# An antibody Fv against the molybdopterin synthase sulfur carrier subunit

This site posed the problem of covering a hydrophobic surface bordered by both positive and negative charges. On the target, the molybdopterin synthase sulfur carrier subunit of Desulfosporosinus sp., aromatic and aliphatic side chains ran across the strands and onto a C-terminal tail, with lysines and glutamates around them.

All structures and outcomes were computed rather than measured, with each effect judged by comparing predicted interfaces.

Target sequence: MIKVKIQLYAWLEKFTPAGEKIFEIELQLDSTVLDLIAKLNLPAEKVTLIIINGTQQKKKAILRDGDEVKLFPLIAGG

Starting Fv: VH: QVQLVQSGAEVKKPGSSVKVSCKASGYLSSDDAINWVRQAPGQGLEWMGWIIIYDGVPYYNPKFKGRVTITADKSTSTAYMELSSLRSEDTAVYYCARSDESLRLDYWGQGTTVTVSS VL: DIVMTQSPDSLAVSLGERATINCRSSQSLLYSDGDNLLEWYQQKPGQPPKLLIYKASNRFSGVPDRFSGSGSGTDFTLTISSLQAEDVAVYYCFHGDWSSMTFGGGTKVEIK

A model of the two together, with the target as the first chain:
Amino acid sequence: MIKVKIQLYAWLEKFTPAGEKIFEIELQLDSTVLDLIAKLNLPAEKVTLIIINGTQQKKKAILRDGDEVKLFPLIAGG
Amino acid sequence: QVQLVQSGAEVKKPGSSVKVSCKASGYLSSDDAINWVRQAPGQGLEWMGWIIIYDGVPYYNPKFKGRVTITADKSTSTAYMELSSLRSEDTAVYYCARSDESLRLDYWGQGTTVTVSS
Amino acid sequence: DIVMTQSPDSLAVSLGERATINCRSSQSLLYSDGDNLLEWYQQKPGQPPKLLIYKASNRFSGVPDRFSGSGSGTDFTLTISSLQAEDVAVYYCFHGDWSSMTFGGGTKVEIK
């Protein structure tokens, strides 16, 4: 299991269980950003910018323990 | 209502740096970003990057990455843009503009003229 | 990378006549929810830009009815139905997403 710190932006904030902007989540080893999106019940096609530890990444990027992940939505659709 | 007030005009030598401030007054949402857009004399508008003041998260146009640093002071609702290794072609008016979560640039600062000359 | 191409570069129009400005994007700006993510900005001499139109066709608050936007996908038009003296400006089309913001090259509108 790995732990990652998540921050959701704009209308994606509606998809947190407690309405918290920043939270931690546990994932299986070698989970991708896409696996994270699925676990959060986010609409994958509407997540357009992913920043991990200050660097832009793609949905196929593999997450590591302690990663700080920021997700931004597609503007249209919100 | 939001107002954006920028720092005053700067005259700089090539090779130096400039730091422009943009103070937001009025209400900003935690998802609002301050964008930096420049305009060389007689030219069009060029987006440089944005920052979300509330959490200090910047994003840069790759053209400027490595020369531009965008920062914020949440306590004063102020964004800063620092451009290093200045060249004559960096002579421009530098604007800040607020974007909401729909990325509409609805409030603009007055502009800051930066002149780079030897 | 999305390229925004405006035409014409400049336009001279008589007072009260129609001005038409075109913008073409290198990729479709029509998204799955039916919105076209294209905006129009007006910049009068010595002033910062002002938002006129968002989502291709919606007038921003306080924008006069003579301004209208149309188009979908890759081809967009800003129309000024009856040009007024205060409409002398450079007009920019714009596409923005959190990862990329791009202005067109601008169209200067002058009185003929």

Residues were numbered sequentially along each chain, without an antibody numbering scheme. Each candidate was made from the current lead, initially the starting Fv, and compared with it.

## CDR-L3 and CDR-H1

Light-chain G96F, in CDR-L3, was predicted to bind far worse. Gly96 had only grazed target Ile75, and with phenylalanine the model could no longer place the Fv reliably. The ring may have lacked room, or the loop may have needed glycine's backbone freedom, but there were no dependable contacts to tell. The starting Fv remained the current lead.

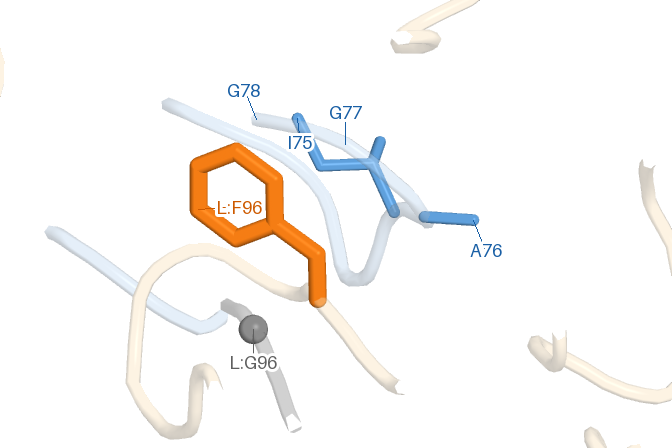
Light-chain G96F near target Ile75, Ala76, Gly77 and Gly78, with the old residue gray, the new side chain orange and the target residues blue. Each close-up shows one of several predicted models, with close polar atoms joined by dashes; the discussion ignores those that don't recur across predictions.

Heavy-chain D31S, in CDR-H1, was more likely to bind, by the model. Asp31 had hydrogen-bonded to the backbone of target Ala10 and formed a salt bridge with target Lys21, but it sat near the like charge of target Glu13. Serine kept the backbone bond and hydrogen-bonded to Glu13, as did neighboring heavy-chain Ser30. Trading repulsion for hydrogen bonds apparently outweighed the lost salt bridge. This candidate became the current lead.

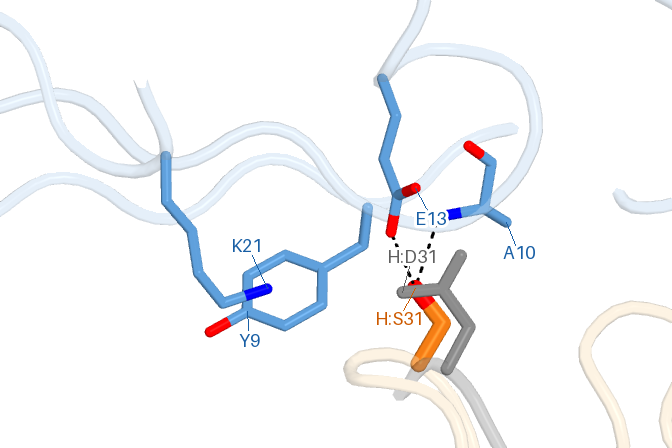
Heavy-chain D31S among target Tyr9, Ala10, Glu13 and Lys21.

Next door, heavy-chain S30P gave worse predicted binding and was not kept. Ser30 had hydrogen-bonded to target Glu13, whereas proline made no lasting contact with the target. Proline has neither a hydroxyl nor a backbone NH to donate, so the missing bond was a plausible cause, perhaps along with a stiffer loop.

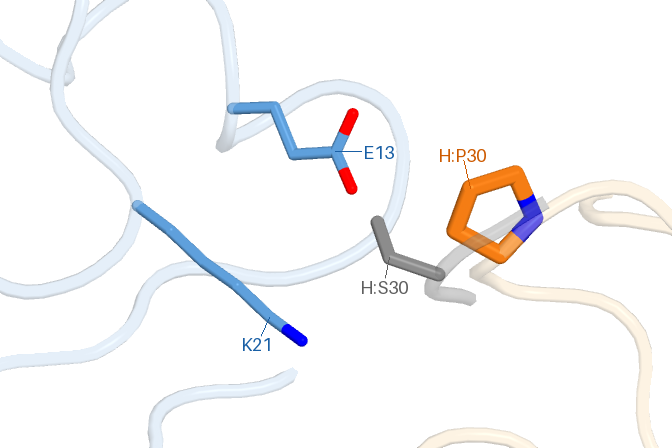
Heavy-chain S30P beside target Glu13 and Lys21.

## CDR-H2 and CDR-H3

With heavy-chain V57E, in CDR-H2, the Fv was predicted to bind worse. Val57 had rested against target Lys70, and glutamate formed a salt bridge with that lysine instead. Elsewhere, light-chain Asp33 lost its packing against target Ala76. The new ion pair may not have repaid the cost of drawing a carboxylate out of water and giving up nonpolar contact. Valine stayed.

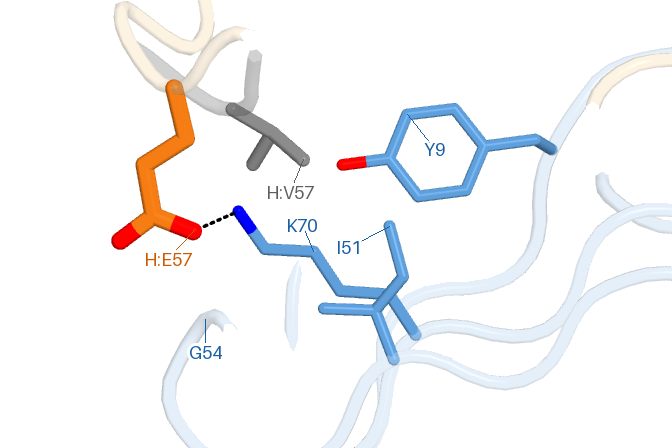
Heavy-chain V57E with target Tyr9, Ile51, Gly54 and Lys70.

Heavy-chain Y59Q, in the same loop, was less likely to bind, by the model. Tyr59 had lain against target Leu49 and Gln56 and hydrogen-bonded to the latter. Glutamine touched target Ile51 instead, and packing was also lost between heavy-chain Asp55 and target Tyr9, and between heavy-chain Val57 and target Lys70. The tyrosine, which was retained, probably helped seat the whole loop on the strands.

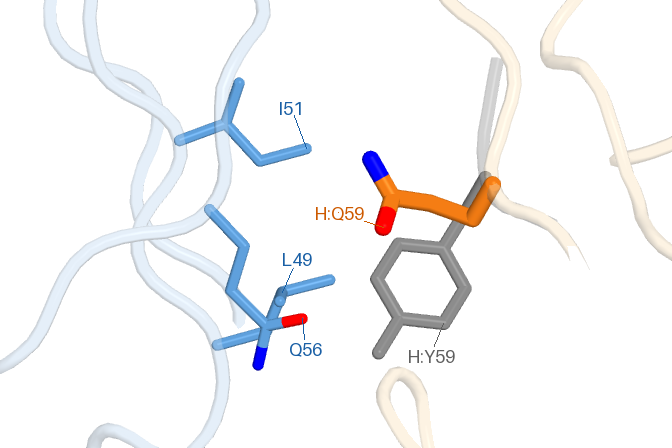
Heavy-chain Y59Q near target Leu49, Ile51 and Gln56.

In CDR-H3, heavy-chain E101M made predicted binding far worse and was dropped. Glu101 had packed against target Ala10, but the methionine candidate yielded no trustworthy arrangement of the complex. A hydrophobic side chain might seem a natural partner for alanine, and that contact alone did not explain so large a loss.

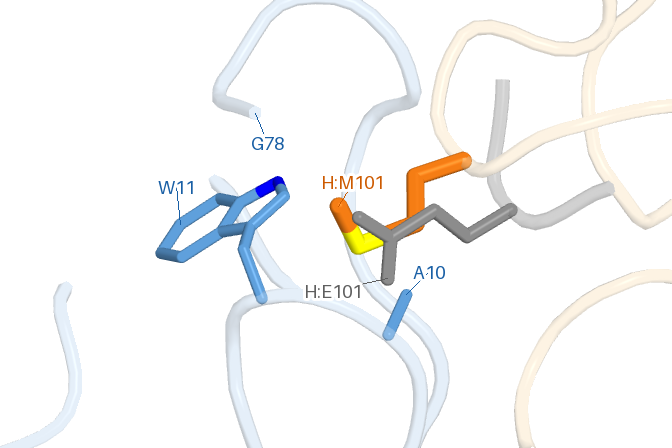
Heavy-chain E101M with target Ala10, Trp11 and Gly78.

## CDR-L1 and the target's tail

Light-chain S32Q was predicted to bind about as well as the current lead. Ser32 had only brushed target Lys46, and glutamine made similarly faint contact with target Glu45. This suggested a peripheral position with room for a longer polar side chain. The replacement was not carried forward.

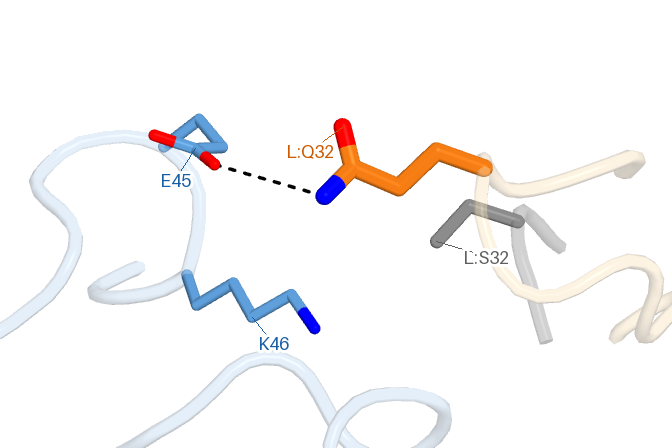
Light-chain S32Q beside target Glu45 and Lys46.

The candidate with light-chain L37Y was predicted to bind better. Leu37 had contacted target Ile75, while tyrosine covered both Ile75 and Ala76. Light-chain Tyr31 also gained packing against Ile75, although light-chain Asp33 lost its hydrogen bond to the backbone of target Gly77. The broad rings probably offered the hydrophobic tail a more complete surface to lie on. L37Y joined heavy-chain D31S in the current lead.

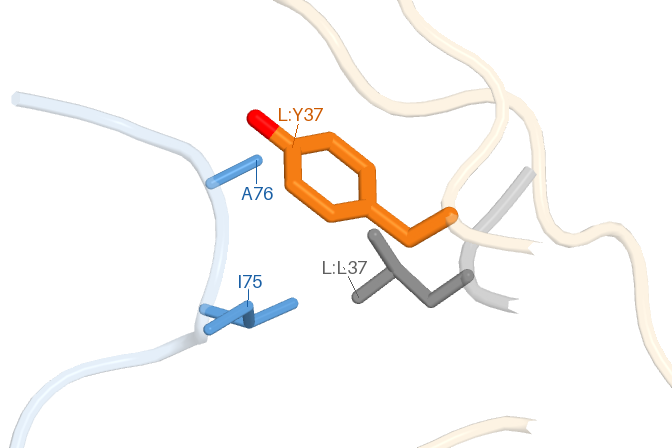
Light-chain L37Y beside target Ile75 and Ala76.

Light-chain S32D left predicted binding essentially unchanged. In the current lead, Ser32 now hydrogen-bonded to target Lys46, and aspartate turned this into a salt bridge. Light-chain Asp97 also gained packing against target Ile75 and a hydrogen bond to its backbone. The added contacts brought no evident benefit, perhaps because water competes well for polar groups at an interface's edge. Serine was retained.

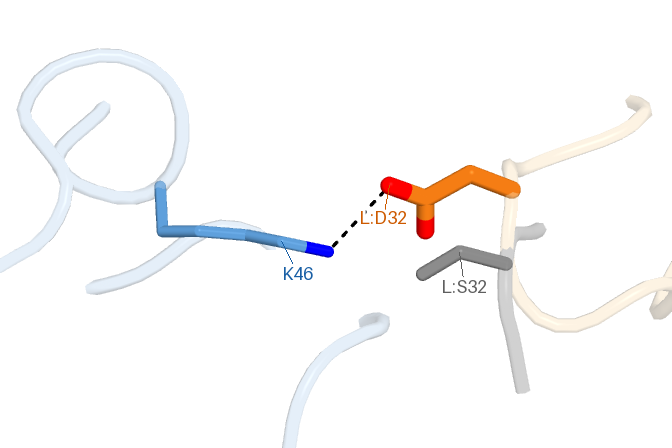
Light-chain S32D next to target Lys46.

Light-chain Y37E was far less likely to bind, by the model. Tyr37 had spanned target Ile75 and Ala76, whereas glutamate reached only Ile75. Leucine had also contacted only Ile75, so reach was probably just part of the explanation, and a charge pressed against the hydrophobic tail was a likely further cost. The current lead kept its tyrosine.

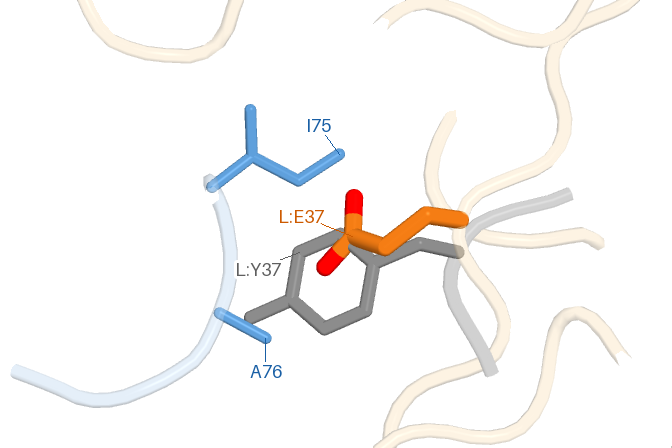
Light-chain Y37E with target Ile75 and Ala76.

For light-chain Y31I, the model predicted far worse binding. Tyr31 had stretched along target Leu74, Ile75 and Ala76, but isoleucine held on to Ala76 alone. Hydrophobicity by itself seemed insufficient, since a short, branched side chain could not cover as much of the tail as a flat ring. The replacement was discarded.

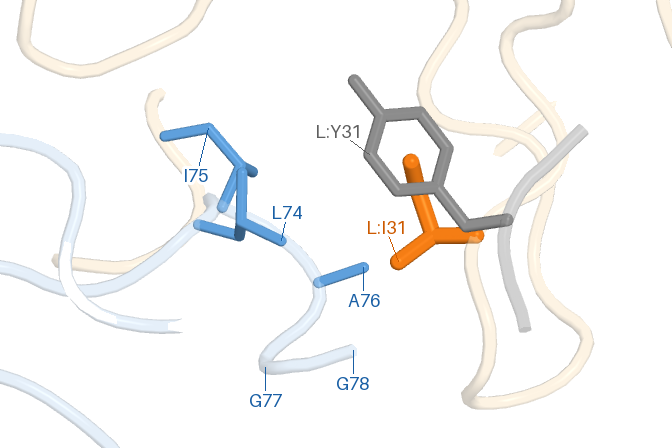
Light-chain Y31I along the target's tail, from Leu74 to Gly78.

## Around the target's Ala10 loop, tail and strands

Back in CDR-H1, heavy-chain S31I was predicted to bind worse. Ser31 had touched target Ala10 and hydrogen-bonded to both its backbone and target Glu13. Isoleucine packed against target Tyr9 and Ala10 but made neither bond, and heavy-chain Glu101 lost its contact with Ala10. Serine stayed, and its advantage over both aspartate and isoleucine suggested that this spot suited a small, neutral hydrogen-bonding group.

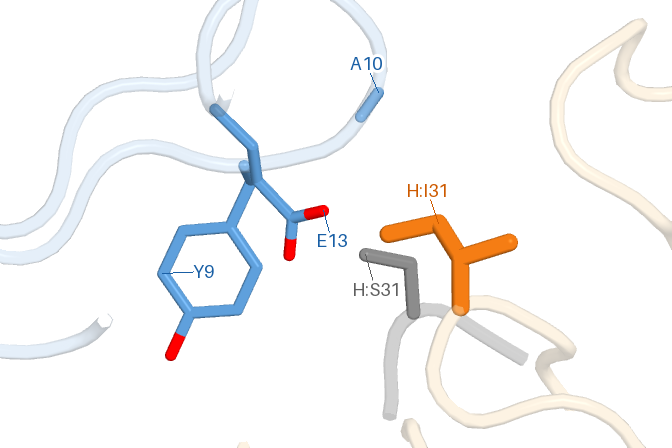
Heavy-chain S31I among target Tyr9, Ala10 and Glu13.

Heavy-chain E101D, in CDR-H3, was about as likely to bind as the current lead, by the model. Aspartate lay against target Ala10 just as glutamate had. Shortening the side chain by one methylene thus appeared tolerable when the carboxylate was preserved. The current lead kept glutamate.

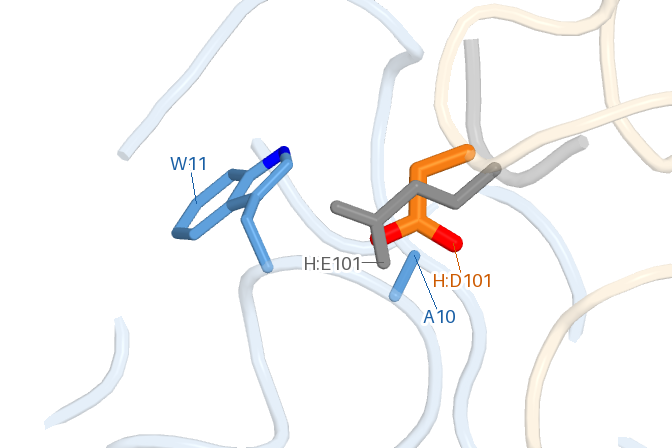
Heavy-chain E101D near target Ala10 and Trp11.

Light-chain D33R, a charge reversal in CDR-L1, was predicted to bind far worse. Asp33 had only skimmed target Ala76 and Gly77; arginine found no stable partner, and the Fv shifted on the target. Heavy-chain Ser31 lost its hydrogen bonds to target Ala10 and Glu13, and heavy-chain Trp50 came off target Leu49. New hydrogen bonds, from heavy-chain Ser30 to target Gln7 and Lys70 and from heavy-chain Ser31 to target Tyr9, evidently did not compensate. The slight contacts of Asp33, which was kept, did not explain the shift.

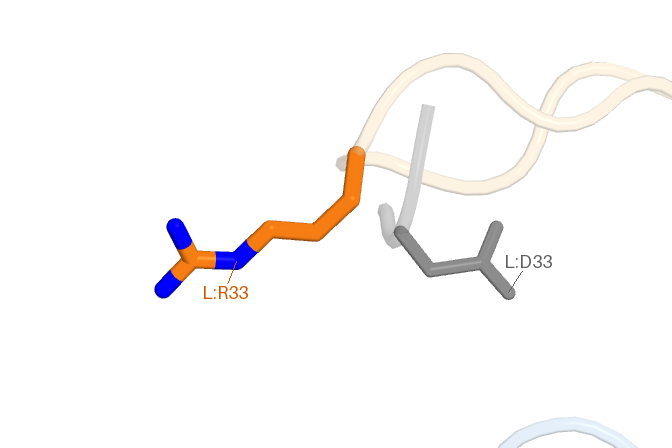
Light-chain D33R, with the old binder laid onto the new pose and no target residue close enough to be drawn.

Predicted binding was worse with heavy-chain E101S, which was not adopted. Serine preserved the contact with target Ala10. Farther away, light-chain Tyr31 lost its packing against target Leu74, while light-chain Asp97 gained a hydrogen bond to the backbone of target Ile75. Together with the methionine and aspartate candidates, this suggested a preference for an acid at heavy-chain position 101, although no salt bridge to the target accounted for it.

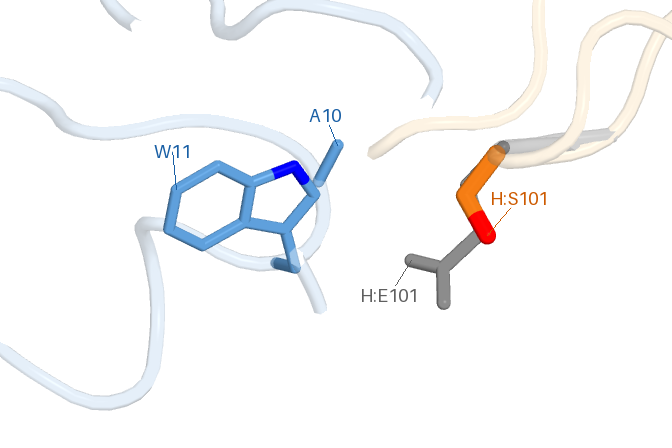
Heavy-chain E101S beside target Ala10 and Trp11.

Heavy-chain L103F, also in CDR-H3, was less likely to bind, by the model. Leu103 had packed against target Ile75, which the larger phenylalanine hardly reached. The rigid ring probably could not settle where leucine fitted, so extra bulk yielded less contact. Leucine remained in the current lead.

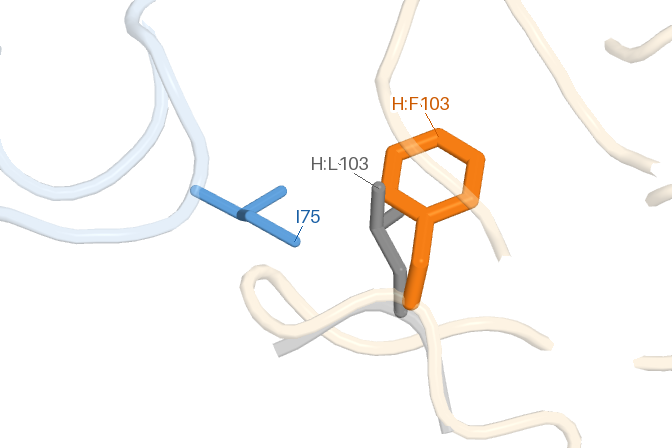
Heavy-chain L103F next to target Ile75.

In CDR-H2, heavy-chain P58K was predicted to bind better and became the current lead. Proline and lysine alike made only marginal contact with target Ile51. However, neighboring heavy-chain Val57 gained packing against target Tyr9 and Ile51, and heavy-chain Ser30 gained a hydrogen bond to target Lys21, while light-chain Trp98 lost contact with target Pro73. The benefit therefore seemed indirect. Removing proline may have let the loop settle onto the strands, though no candidate separated that effect from the addition of lysine.

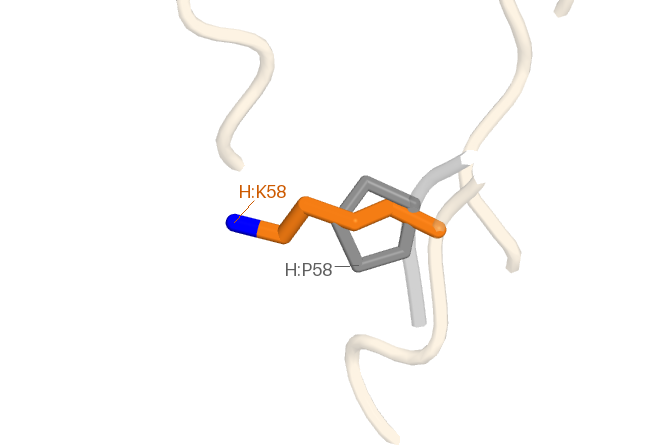
Heavy-chain P58K, with no target residue near enough to be drawn.

## The interface as a whole

The best design overall carried heavy-chain D31S, heavy-chain P58K and light-chain L37Y. It was predicted to bind far better than the starting Fv, and its interface was modelled with confidence.

Final Fv: VH: QVQLVQSGAEVKKPGSSVKVSCKASGYLSSSDAINWVRQAPGQGLEWMGWIIIYDGVKYYNPKFKGRVTITADKSTSTAYMELSSLRSEDTAVYYCARSDESLRLDYWGQGTTVTVSS VL: DIVMTQSPDSLAVSLGERATINCRSSQSLLYSDGDNYLEWYQQKPGQPPKLLIYKASNRFSGVPDRFSGSGSGTDFTLTISSLQAEDVAVYYCFHGDWSSMTFGGGTKVEIK

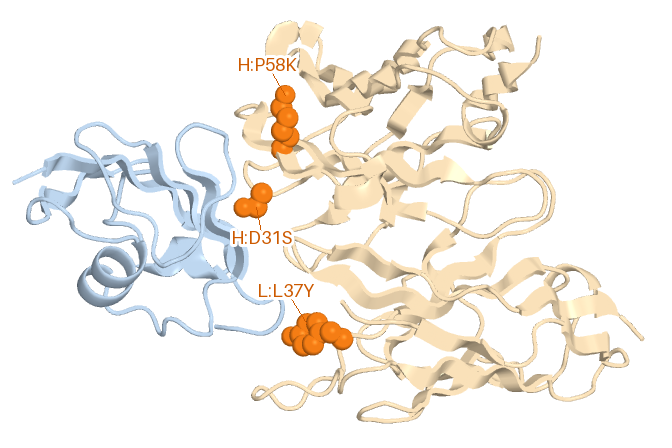
The whole final complex, with the target pale blue, the binder pale orange and the side chains that differ from the start shown as orange spheres.

Along the target's tail, the predictions favored broad aromatic side chains, with light-chain Tyr31 and Tyr37 together covering target Leu74 to Ala76 and the aliphatic heavy-chain Leu103 meeting Ile75. On the strands, they favored nonpolar heavy-chain Val57 and the ring and hydrogen bond of heavy-chain Tyr59, with lysine preferred to proline between them. Heavy-chain Trp50 and Ile52 and light-chain Trp98 surrounded target Phe72, and heavy-chain Asp55 bonded to target Tyr9 and Lys70, but these binder positions were never varied.

At the polar border, the predictions favored small, neutral hydrogen-bonding side chains at heavy-chain positions 30 and 31, and an acid of either length at heavy-chain position 101. Light-chain position 32 tolerated both polar replacements tried. The changes to avoid, by the model, were bulk at light-chain Gly96 or heavy-chain Leu103, arginine at light-chain Asp33, loss of the interface tyrosines or the CDR-H1 hydroxyls, and a carboxylate in place of nonpolar packing, even where it could form a salt bridge.